Side-chain swaps in a nanobody against an HPt domain-containing protein

The target was an HPt domain-containing protein from Mariniradius, possibly just one domain of it: MSTNPPPVNFDRVEEMAEGDADFRAELISALFKSLSELKEKYLEGAEKHDLEILSQIRHKVKPALALFEIQTVESIIQEGKQILQNQGFGEAFLEHLAQFLDAIDDAVAVVEAELGNTPEA

The binder was a nanobody that started as: EVQLVESGGGLVQPGGSLRLSCAASGGTGRSYAIGWFRQAPGKEREFVAAIILSVGVTAYADSVKGRFTISADNSKNTAYLQMNSLKPEDTAVYYCAKGDRGRATDWGQGTLVTVSS

Modelled complex:
Amino acid sequence: MSTNPPPVNFDRVEEMAEGDADFRAELISALFKSLSELKEKYLEGAEKHDLEILSQIRHKVKPALALFEIQTVESIIQEGKQILQNQGFGEAFLEHLAQFLDAIDDAVAVVEAELGNTPEA
Amino acid sequence: EVQLVESGGGLVQPGGSLRLSCAASGGTGRSYAIGWFRQAPGKEREFVAAIILSVGVTAYADSVKGRFTISADNSKNTAYLQMNSLKPEDTAVYYCAKGDRGRATDWGQGTLVTVSS
């Protein structure tokens, strides 16, 4: 079994869409918007050292990450919460932020590519 | 693998300033933090400041906040540590390092900063 999970597993999207191409496109678009907002707000909170911004975006995206089973990003933001609670905005948080940037960029790129392949009728 | 080269250390009087450089090479386009650490004789290495080169997000140890500024020139893959209002307790070998979540995986050779009358 592979130990390298993909950035996004589209099997969950296919299950929910049940062959409905329009609904599939809506799901992928909603996922793209959610991941894009996560990246934007997480960076804003990190730049400002603003725990409330980070907490709000973690809470807001949690249903989408769970629904679409985006486990790598979900795990990373949960680890960031623990780092902030224990160590604040220090070296460990910046190392975490670098991992988050790679993970979110990988996920956004995959979803964006899938969005470009979806019919729009 | 990232190679790191520090420069800019030297002797300075209390209240003086120095600017350290950390040039990174061999990078892969993945995000990483570059951190500055220091180790005084007989003491454990301690965190000073860190930056993510690509986005400019920073963090500082409380002991240097307001006196030291970390910055980046992303086009040169270089981090800078501007050290102002230097105190004798800032005397140490300063290392730059690429971090990997709680562990530094690549270290420079170190540059000595001496703050003395």
């Amino acid at each position: 079994m592979s130990t390298n999970p993909p950035p996004v597993n589209f099997d969950r999207v296919e299950e929910m869409a049940e062959g409905d191409a329009d609904f599939r496109a809506e799901l992928i678009s909603a996922l793209f918007k959610s991941l894009s907002e996560l990246k934007e707000k997480y960076l804003e909170g990190a730049e400002k050292h603003d725990l409330e911004i980070l907490s709000q975006i973690r809470h807001k995206v949690k249903p989408a990450l769970a629904l679409f089973e985006i486990q790598t990003v979900e795990s990373i933001i949960q680890e960031g919460k623990q780092i902030l609670q224990n160590q604040g905005f220090g070296e460990a948080f910046l190392e975490h932020l670098a991992q988050f940037l790679d993970a979110i960029d990988d996920a956004v790129a995959v979803v964006e590519a899938e969005l470009g392949n979806t019919p729009e009728a | 693998e990232v190679q790191l080269v520090e420069s800019g250390g030297g002797l300075v009087q209390p209240g003086g300033s120095l600017r350290l450089s950390c040039a990174a090479s061999g990078g892969t386009g993945r995000s990483y933090a570059i951190g500055w650490f220091r180790q005084a004789p007989g003491k454990e290495r301690e965190f000073v400041a860190a930056i993510i080169l690509s986005v400019g997000v920073t963090a500082y140890a409380d002991s240097v906040k307001g006196r030291f500024t970390i910055s980046a020139d992303n086009s040169k893959n270089t981090a800078y540590l501007q050290m102002n209002s230097l105190k004798p307790e800032d005397t140490a070998v300063y290392y730059c390092a690429k971090g990997d979540r709680g562990r530094a995986t690549d270290w420079g050779q170190g540059t000595l900063v001496t703050v003395s009358s």

The site was mostly helical, with a hydrophobic strip (target Leu94, Leu97, Ala98 and Leu101) bordered by acids (target Glu47, Glu91, Glu95, Asp102, Asp105 and Asp106). All structures and binding changes described here were computed predictions, not observations.

Numbering is sequential along each chain rather than by an antibody scheme, and residues belong to the binder unless marked as the target's. Each step was made on, and compared with, the best design so far, called the reference.

The first swap, G99D, replaced a CDR3 glycine that only grazed target Glu95. It was expected to make little difference and was not kept. Asp99 lay against target Glu91 and Glu95, where added contact may have offset the repulsion between like charges.

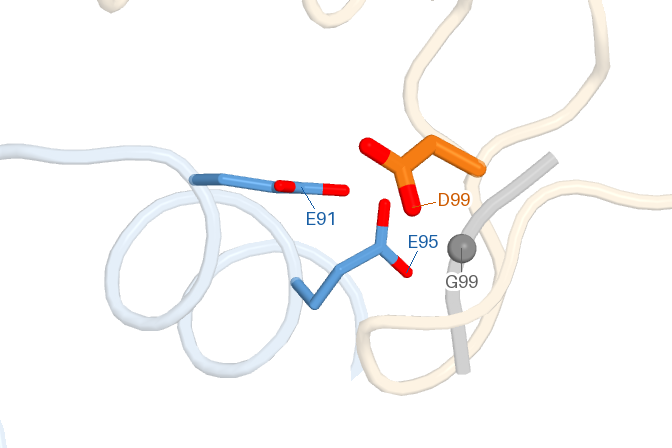
G99D beside target Glu91 and Glu95, with the old residue gray, the new one orange and target residues blue. These views use one predicted model apiece and draw its polar contacts as dashes; the discussion ignores those that don't recur across predictions.

R30N+S31R changed CDR1, where Arg30 formed salt bridges to target Asp102 and Asp106, and Ser31 touched target Ala98 and Leu101 and hydrogen-bonded to Asp102. The pair was expected to hurt. Asn30 lost the bridges, while Arg31 made its own to target Asp102 and Asp105 but sat near target Lys39. Either the loss or that repulsion could have been responsible.

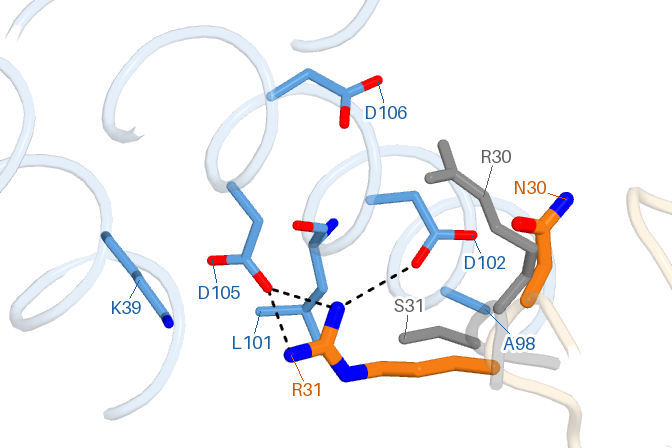
R30N+S31R with target Lys39, Asp102, Asp105 and Asp106.

S31N replaced the same serine, the hydrogen-bond partner of target Asp102, on its own. This was expected to help, and it became the reference. Asn31 kept the serine's contacts and also rested against target Asp102, suggesting that a slightly larger, neutral polar group fitted this acidic edge better.

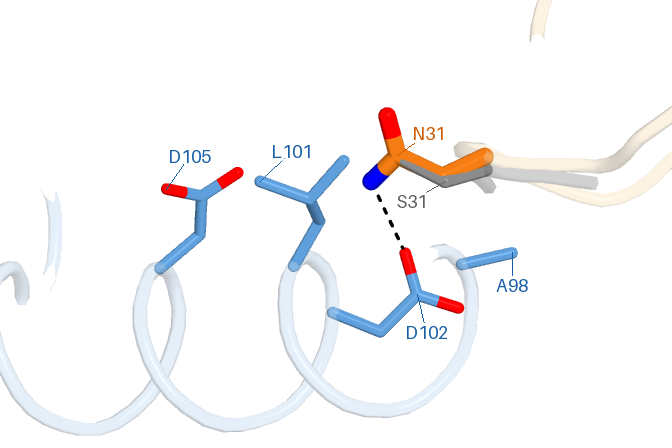
S31N with target Ala98, Leu101, Asp102 and Asp105.

In A33I+V57L, the CDR1 alanine had scarcely reached target Leu94, and the CDR2 valine had touched target Ala46, Glu47 and Leu97. Expected to help, both swaps were carried forward. Ile33 covered target Leu94, Glu95 and Ala98, whereas Leu57 held only target Glu47. Asn31 gained a hydrogen bond to target Asp105, though some contacts elsewhere lapsed. Filling space at position 33 was a plausible cause, but neither swap was isolated.

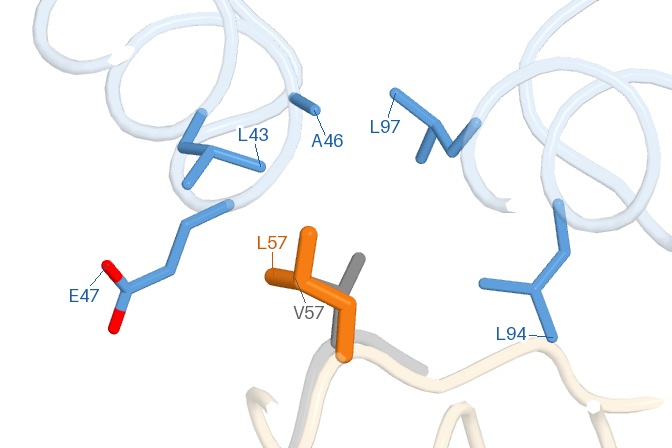
V57L with target Ala46, Glu47 and Leu97.

N31L+R101Q removed the asparagine that touched target Leu101 and bonded to Asp102 and Asp105, along with a CDR3 arginine that brushed target Gln99. The combination was expected to hurt badly. Neither new residue held a steady contact, and Ile52 and Val55 came off target Leu101. A leucine side chain cannot hydrogen-bond, which may have unsettled this end of the interface.

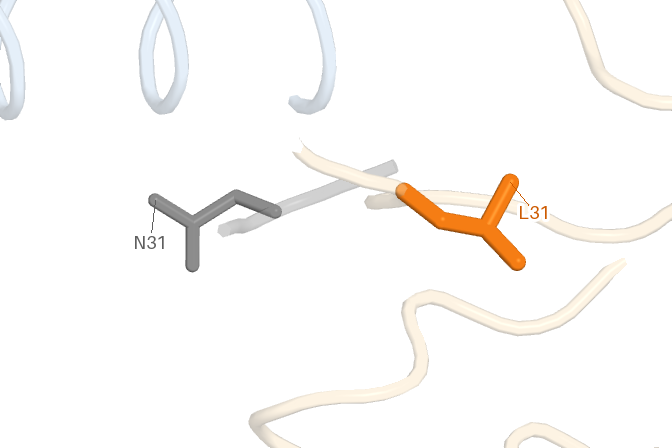
N31L, with the old binder laid onto the new pose and no target residue near enough to draw.

R101N alone changed the arginine at the fringe of target Gln99. No real change in binding was expected, so the reference stood. Asn101 was just as marginal, suggesting that this position contributed little, and Arg30 lost its bridge to target Asp102 without evident cost.

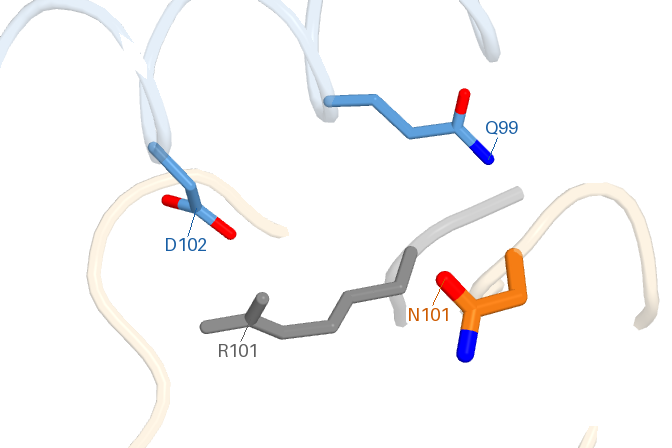
R101N with target Gln99 and Asp102.

R30K+N31V replaced the two CDR1 residues that together engaged target Asp102, Asp105 and Asp106. This step was expected to hurt. Neither Lys30 nor Val31 settled on the target, so keeping a positive charge was apparently insufficient without the hydrogen-bonding groups of arginine and asparagine.

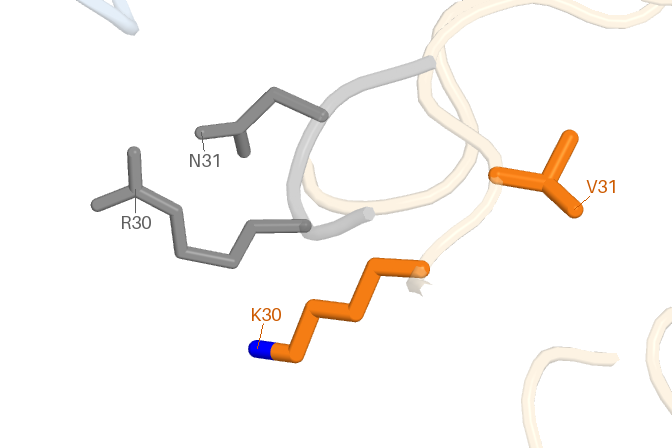
R30K+N31V, with the old binder laid onto the new pose and no target residue near enough to draw.

Before L57R+G102Y, Leu57 leaned on target Glu47, and Gly102 in CDR3 skimmed target Glu95 and Gln99. The swaps were expected to hurt greatly. Arg57 formed a salt bridge to target Glu47 and touched Leu97, while Tyr102 hardly reached target Glu91. These contacts did not explain the loss, although CDR3 may have needed glycine's flexibility.

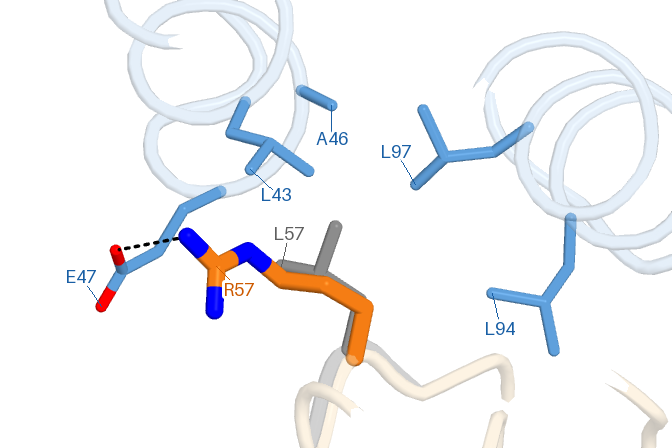
L57R with target Ala46, Glu47 and Leu97.

I51V+G99K altered two residues with little part in the interface: Ile51 in CDR2 grazed target Leu94, and Gly99 now had no stable contact. Together the swaps were expected to help, giving a new reference. Val51 stayed peripheral, but Lys99 bridged target Glu91 and Glu95, and Arg101 settled against target Gln99. Charge complementarity seemed the likeliest reason, though the lysine was not added alone.

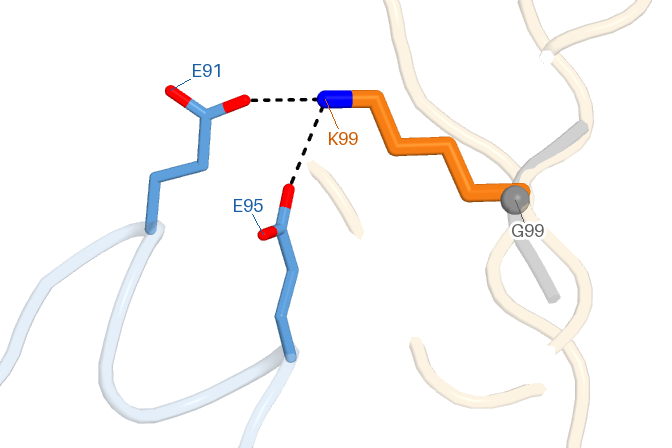
G99K with target Glu91 and Glu95.

L57Y put a ring in place of the leucine, which now touched target Ala46 and Glu47. It was expected neither to help nor to hurt and was set aside. Tyr57 additionally reached target Phe93, Leu94 and Leu97, but Arg30 left target Asp102 and framework Phe37 left target Glu91. The gains and losses may have cancelled.

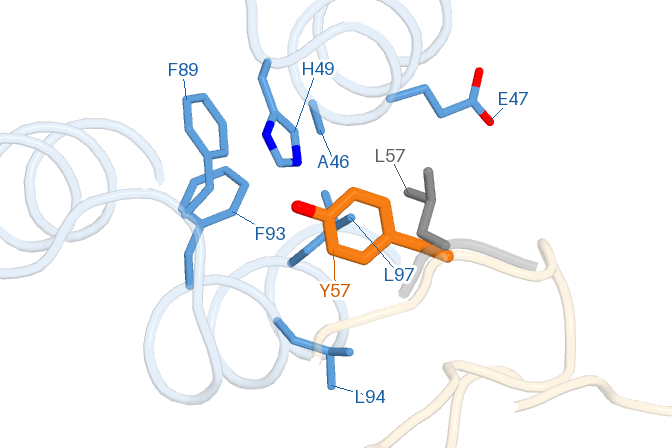
L57Y with target Ala46, Glu47, Phe93, Leu94 and Leu97.

R101K replaced an arginine that by now lay on target Gln99 and formed a salt bridge to target Asp102. Predicted binding stayed about level, and arginine remained. Lys101 made only glancing contact with either residue, implying that this bridge was worth little.

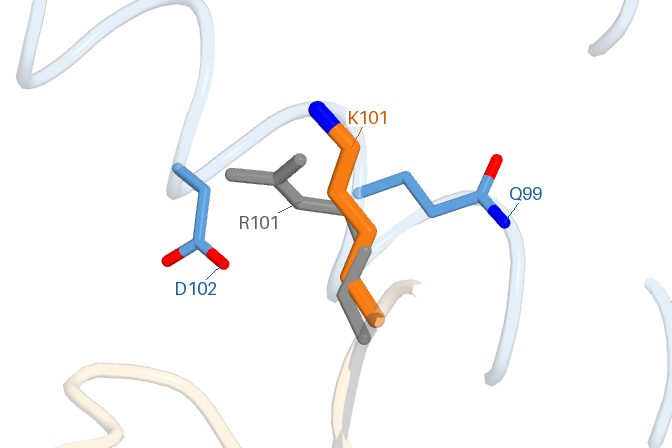
R101K with target Gln99 and Asp102.

I52L+T58P changed CDR2, where Ile52 spanned target Leu94, Leu97, Ala98 and Leu101, and Thr58 brushed target Leu94. These swaps were expected to hurt. Both new residues kept the same partners, but Phe37 lost target Glu91 and Arg101 lost target Gln99. Different side-chain branching or proline's constrained backbone might have shifted the fit.

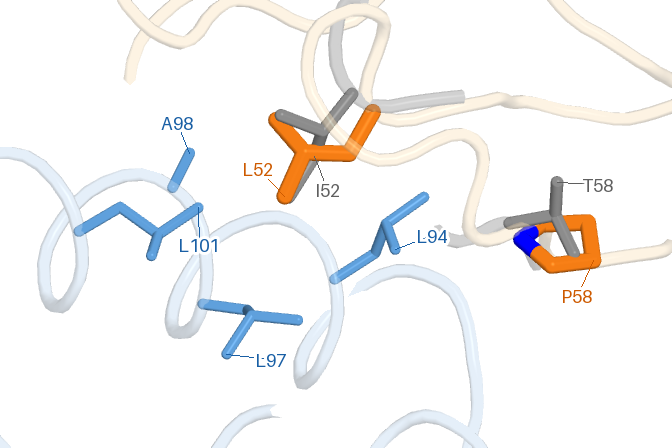
I52L+T58P with target Leu94, Leu97, Ala98 and Leu101.

K99R exchanged the lysine bridging target Glu91 and Glu95 for another base. The expected effect was negligible, and lysine stayed. Arg99 made both bridges, though Arg30 lost its bridge to target Asp102. Either positive side chain appeared to suit this spot.

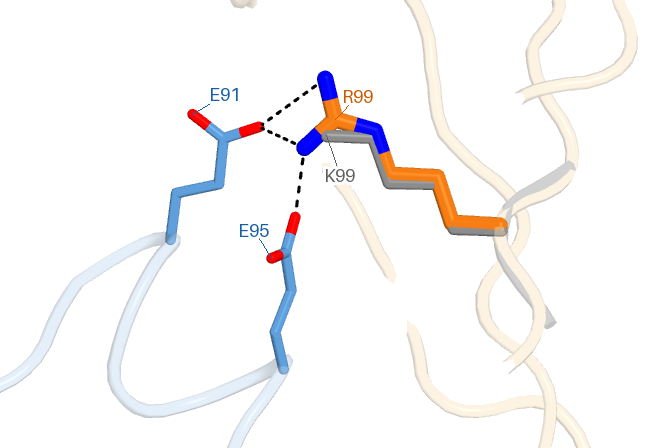
K99R with target Glu91 and Glu95.

L57W+A59R enlarged the leucine on target Ala46 and Glu47 and the CDR2 alanine on target Gly90 and Leu94. This was expected to hurt severely. Trp57 bonded to the backbone of target Ala46 and reached the hydrophobic strip, but Arg59 lost target Leu94, and Arg30 and Phe37 also lost contacts. The added bulk may have pushed the binder out of position.

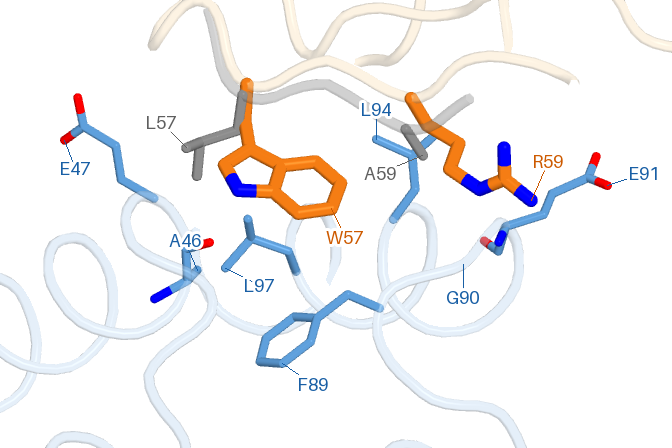
L57W+A59R with target Ala46, Gly90, Leu94 and Leu97.

N31S+A59S restored serine where Asn31 bonded to target Asp102 and Asp105, and added a hydroxyl to the alanine facing target Gly90 and Leu94. The changes were expected to hurt. Ser31 lacked the bond to target Asp105, in keeping with the earlier preference for asparagine. Ser59 traded target Gly90 for a bond to the backbone of target Glu91, and its share of the loss was unclear.

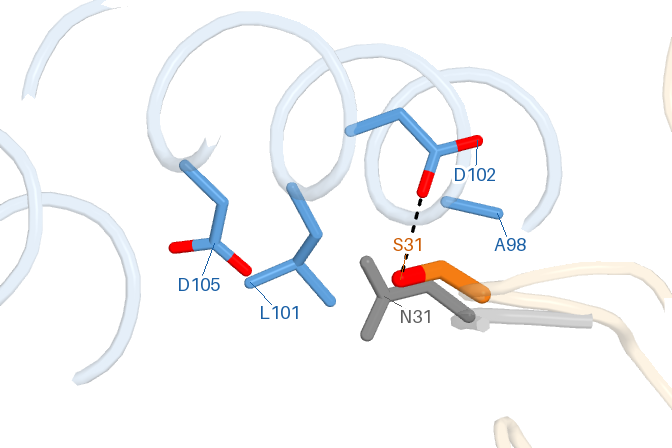
N31S with target Ala98, Leu101, Asp102 and Asp105.

V51I+R101N reverted the valine near target Leu94 and replaced the arginine on target Gln99 and Asp102. With binding expected to be much the same, the reference held. Ile51 remained peripheral, and Asn101 hydrogen-bonded to target Asp102 and the backbone of target Ala98. Lys99 lost both salt bridges, so either the new bonds compensated or those bridges mattered less than they seemed to.

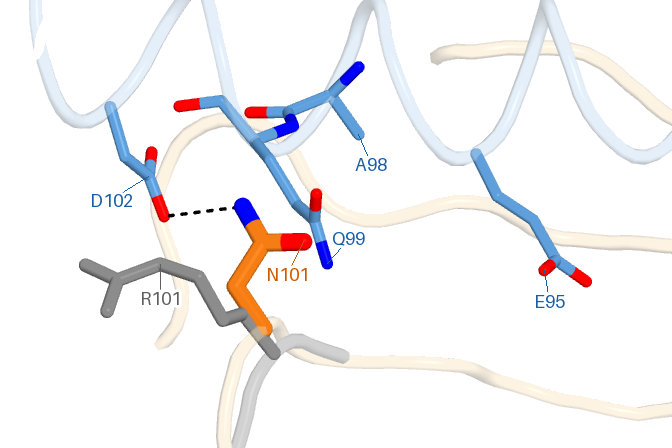
R101N with target Ala98, Gln99 and Asp102.

I33E+K99I removed the isoleucine covering target Leu94, Glu95 and Ala98 and the lysine paired with target Glu91 and Glu95. It was expected to hurt. Glu33 bonded to the backbone of target Glu95 but lost target Ala98, and Ile99 made almost no contact. Adding an acid while removing a base probably suited this acidic surface poorly.

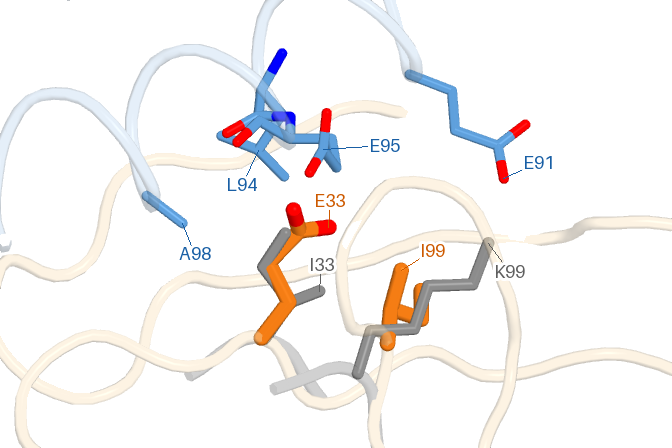
I33E+K99I with target Glu91, Leu94, Glu95 and Ala98.

S54G+A59P replaced a CDR2 serine that grazed target Leu101 and the alanine against target Gly90 and Leu94. The pair was expected to hurt a great deal. The binder could not be placed reliably, leaving no contacts to interpret. Glycine loosens a backbone and proline restricts it, so either might have distorted the loop.

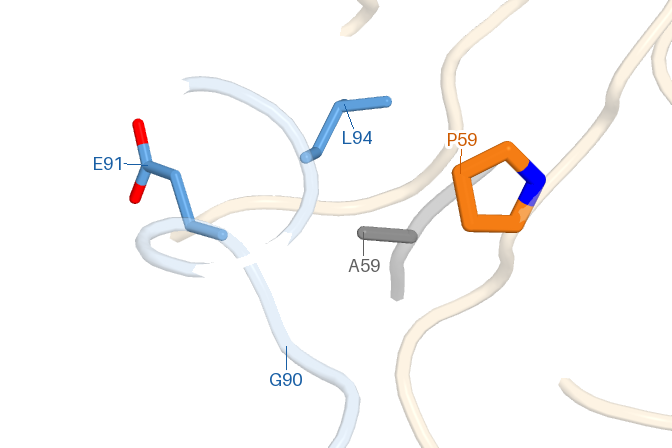
A59P with target Gly90, Glu91 and Leu94.

I33F+A50R enlarged the isoleucine on target Leu94, Glu95 and Ala98 and a CDR2 alanine just within reach of target Leu94. The swaps were expected to hurt heavily. Phe33 kept the same partners and Arg50 formed a salt bridge to target Glu95, yet Arg30, Phe37 and Ala59 each lost a contact. Crowding at the centre may have outweighed the new bridge.

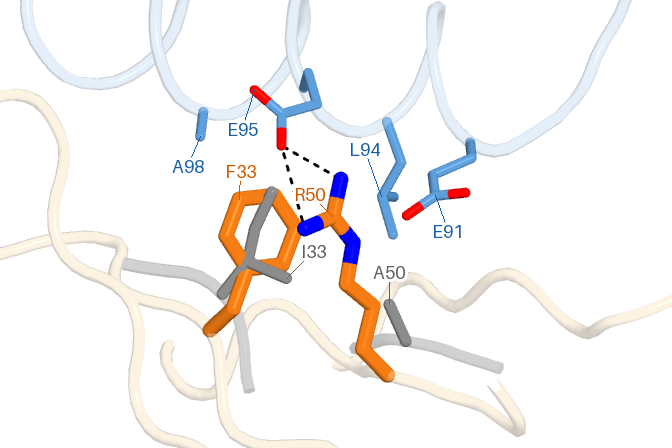
I33F+A50R with target Glu91, Leu94, Glu95 and Ala98.

The best design carried S31N+A33I+I51V+V57L+G99K, had a confidently modelled interface and was predicted to bind far better than the start: EVQLVESGGGLVQPGGSLRLSCAASGGTGRNYIIGWFRQAPGKEREFVAAVILSVGLTAYADSVKGRFTISADNSKNTAYLQMNSLKPEDTAVYYCAKKDRGRATDWGQGTLVTVSS

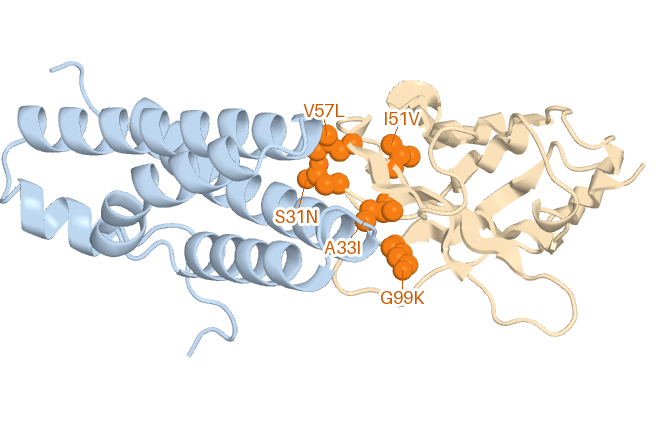
The final complex, with the target pale blue, the binder pale orange and side chains that differ from the start as orange spheres.

Against this target, the predictions favored medium-sized hydrophobic side chains over the central strip, namely Ile33 and Ile52, supported by Val55 and Leu57. Tyrosine was tolerated at position 57, and framework Phe37 and Phe47 rested on target Glu91. Along the acidic border they favored hydrogen-bond donors and positive charge: Arg30 for target Asp102 and Asp106, Asn31 for target Asp102 and Asp105, and lysine or arginine at position 99 for target Glu91 and Glu95. Asn31 was the only gain isolated by a single swap, while binder position 101 accepted arginine, lysine or asparagine.

The evidence on what to avoid came from paired swaps, so individual blame remained uncertain. The predictions disfavored designs with hydrophobic residues at binder position 31, an acid or ring at 33, proline at 58 or 59, or larger residues in place of Ala50, Ala59 or Gly102. Extra salt bridges did not by themselves improve predicted binding, and several came at the cost of contacts the binder already had.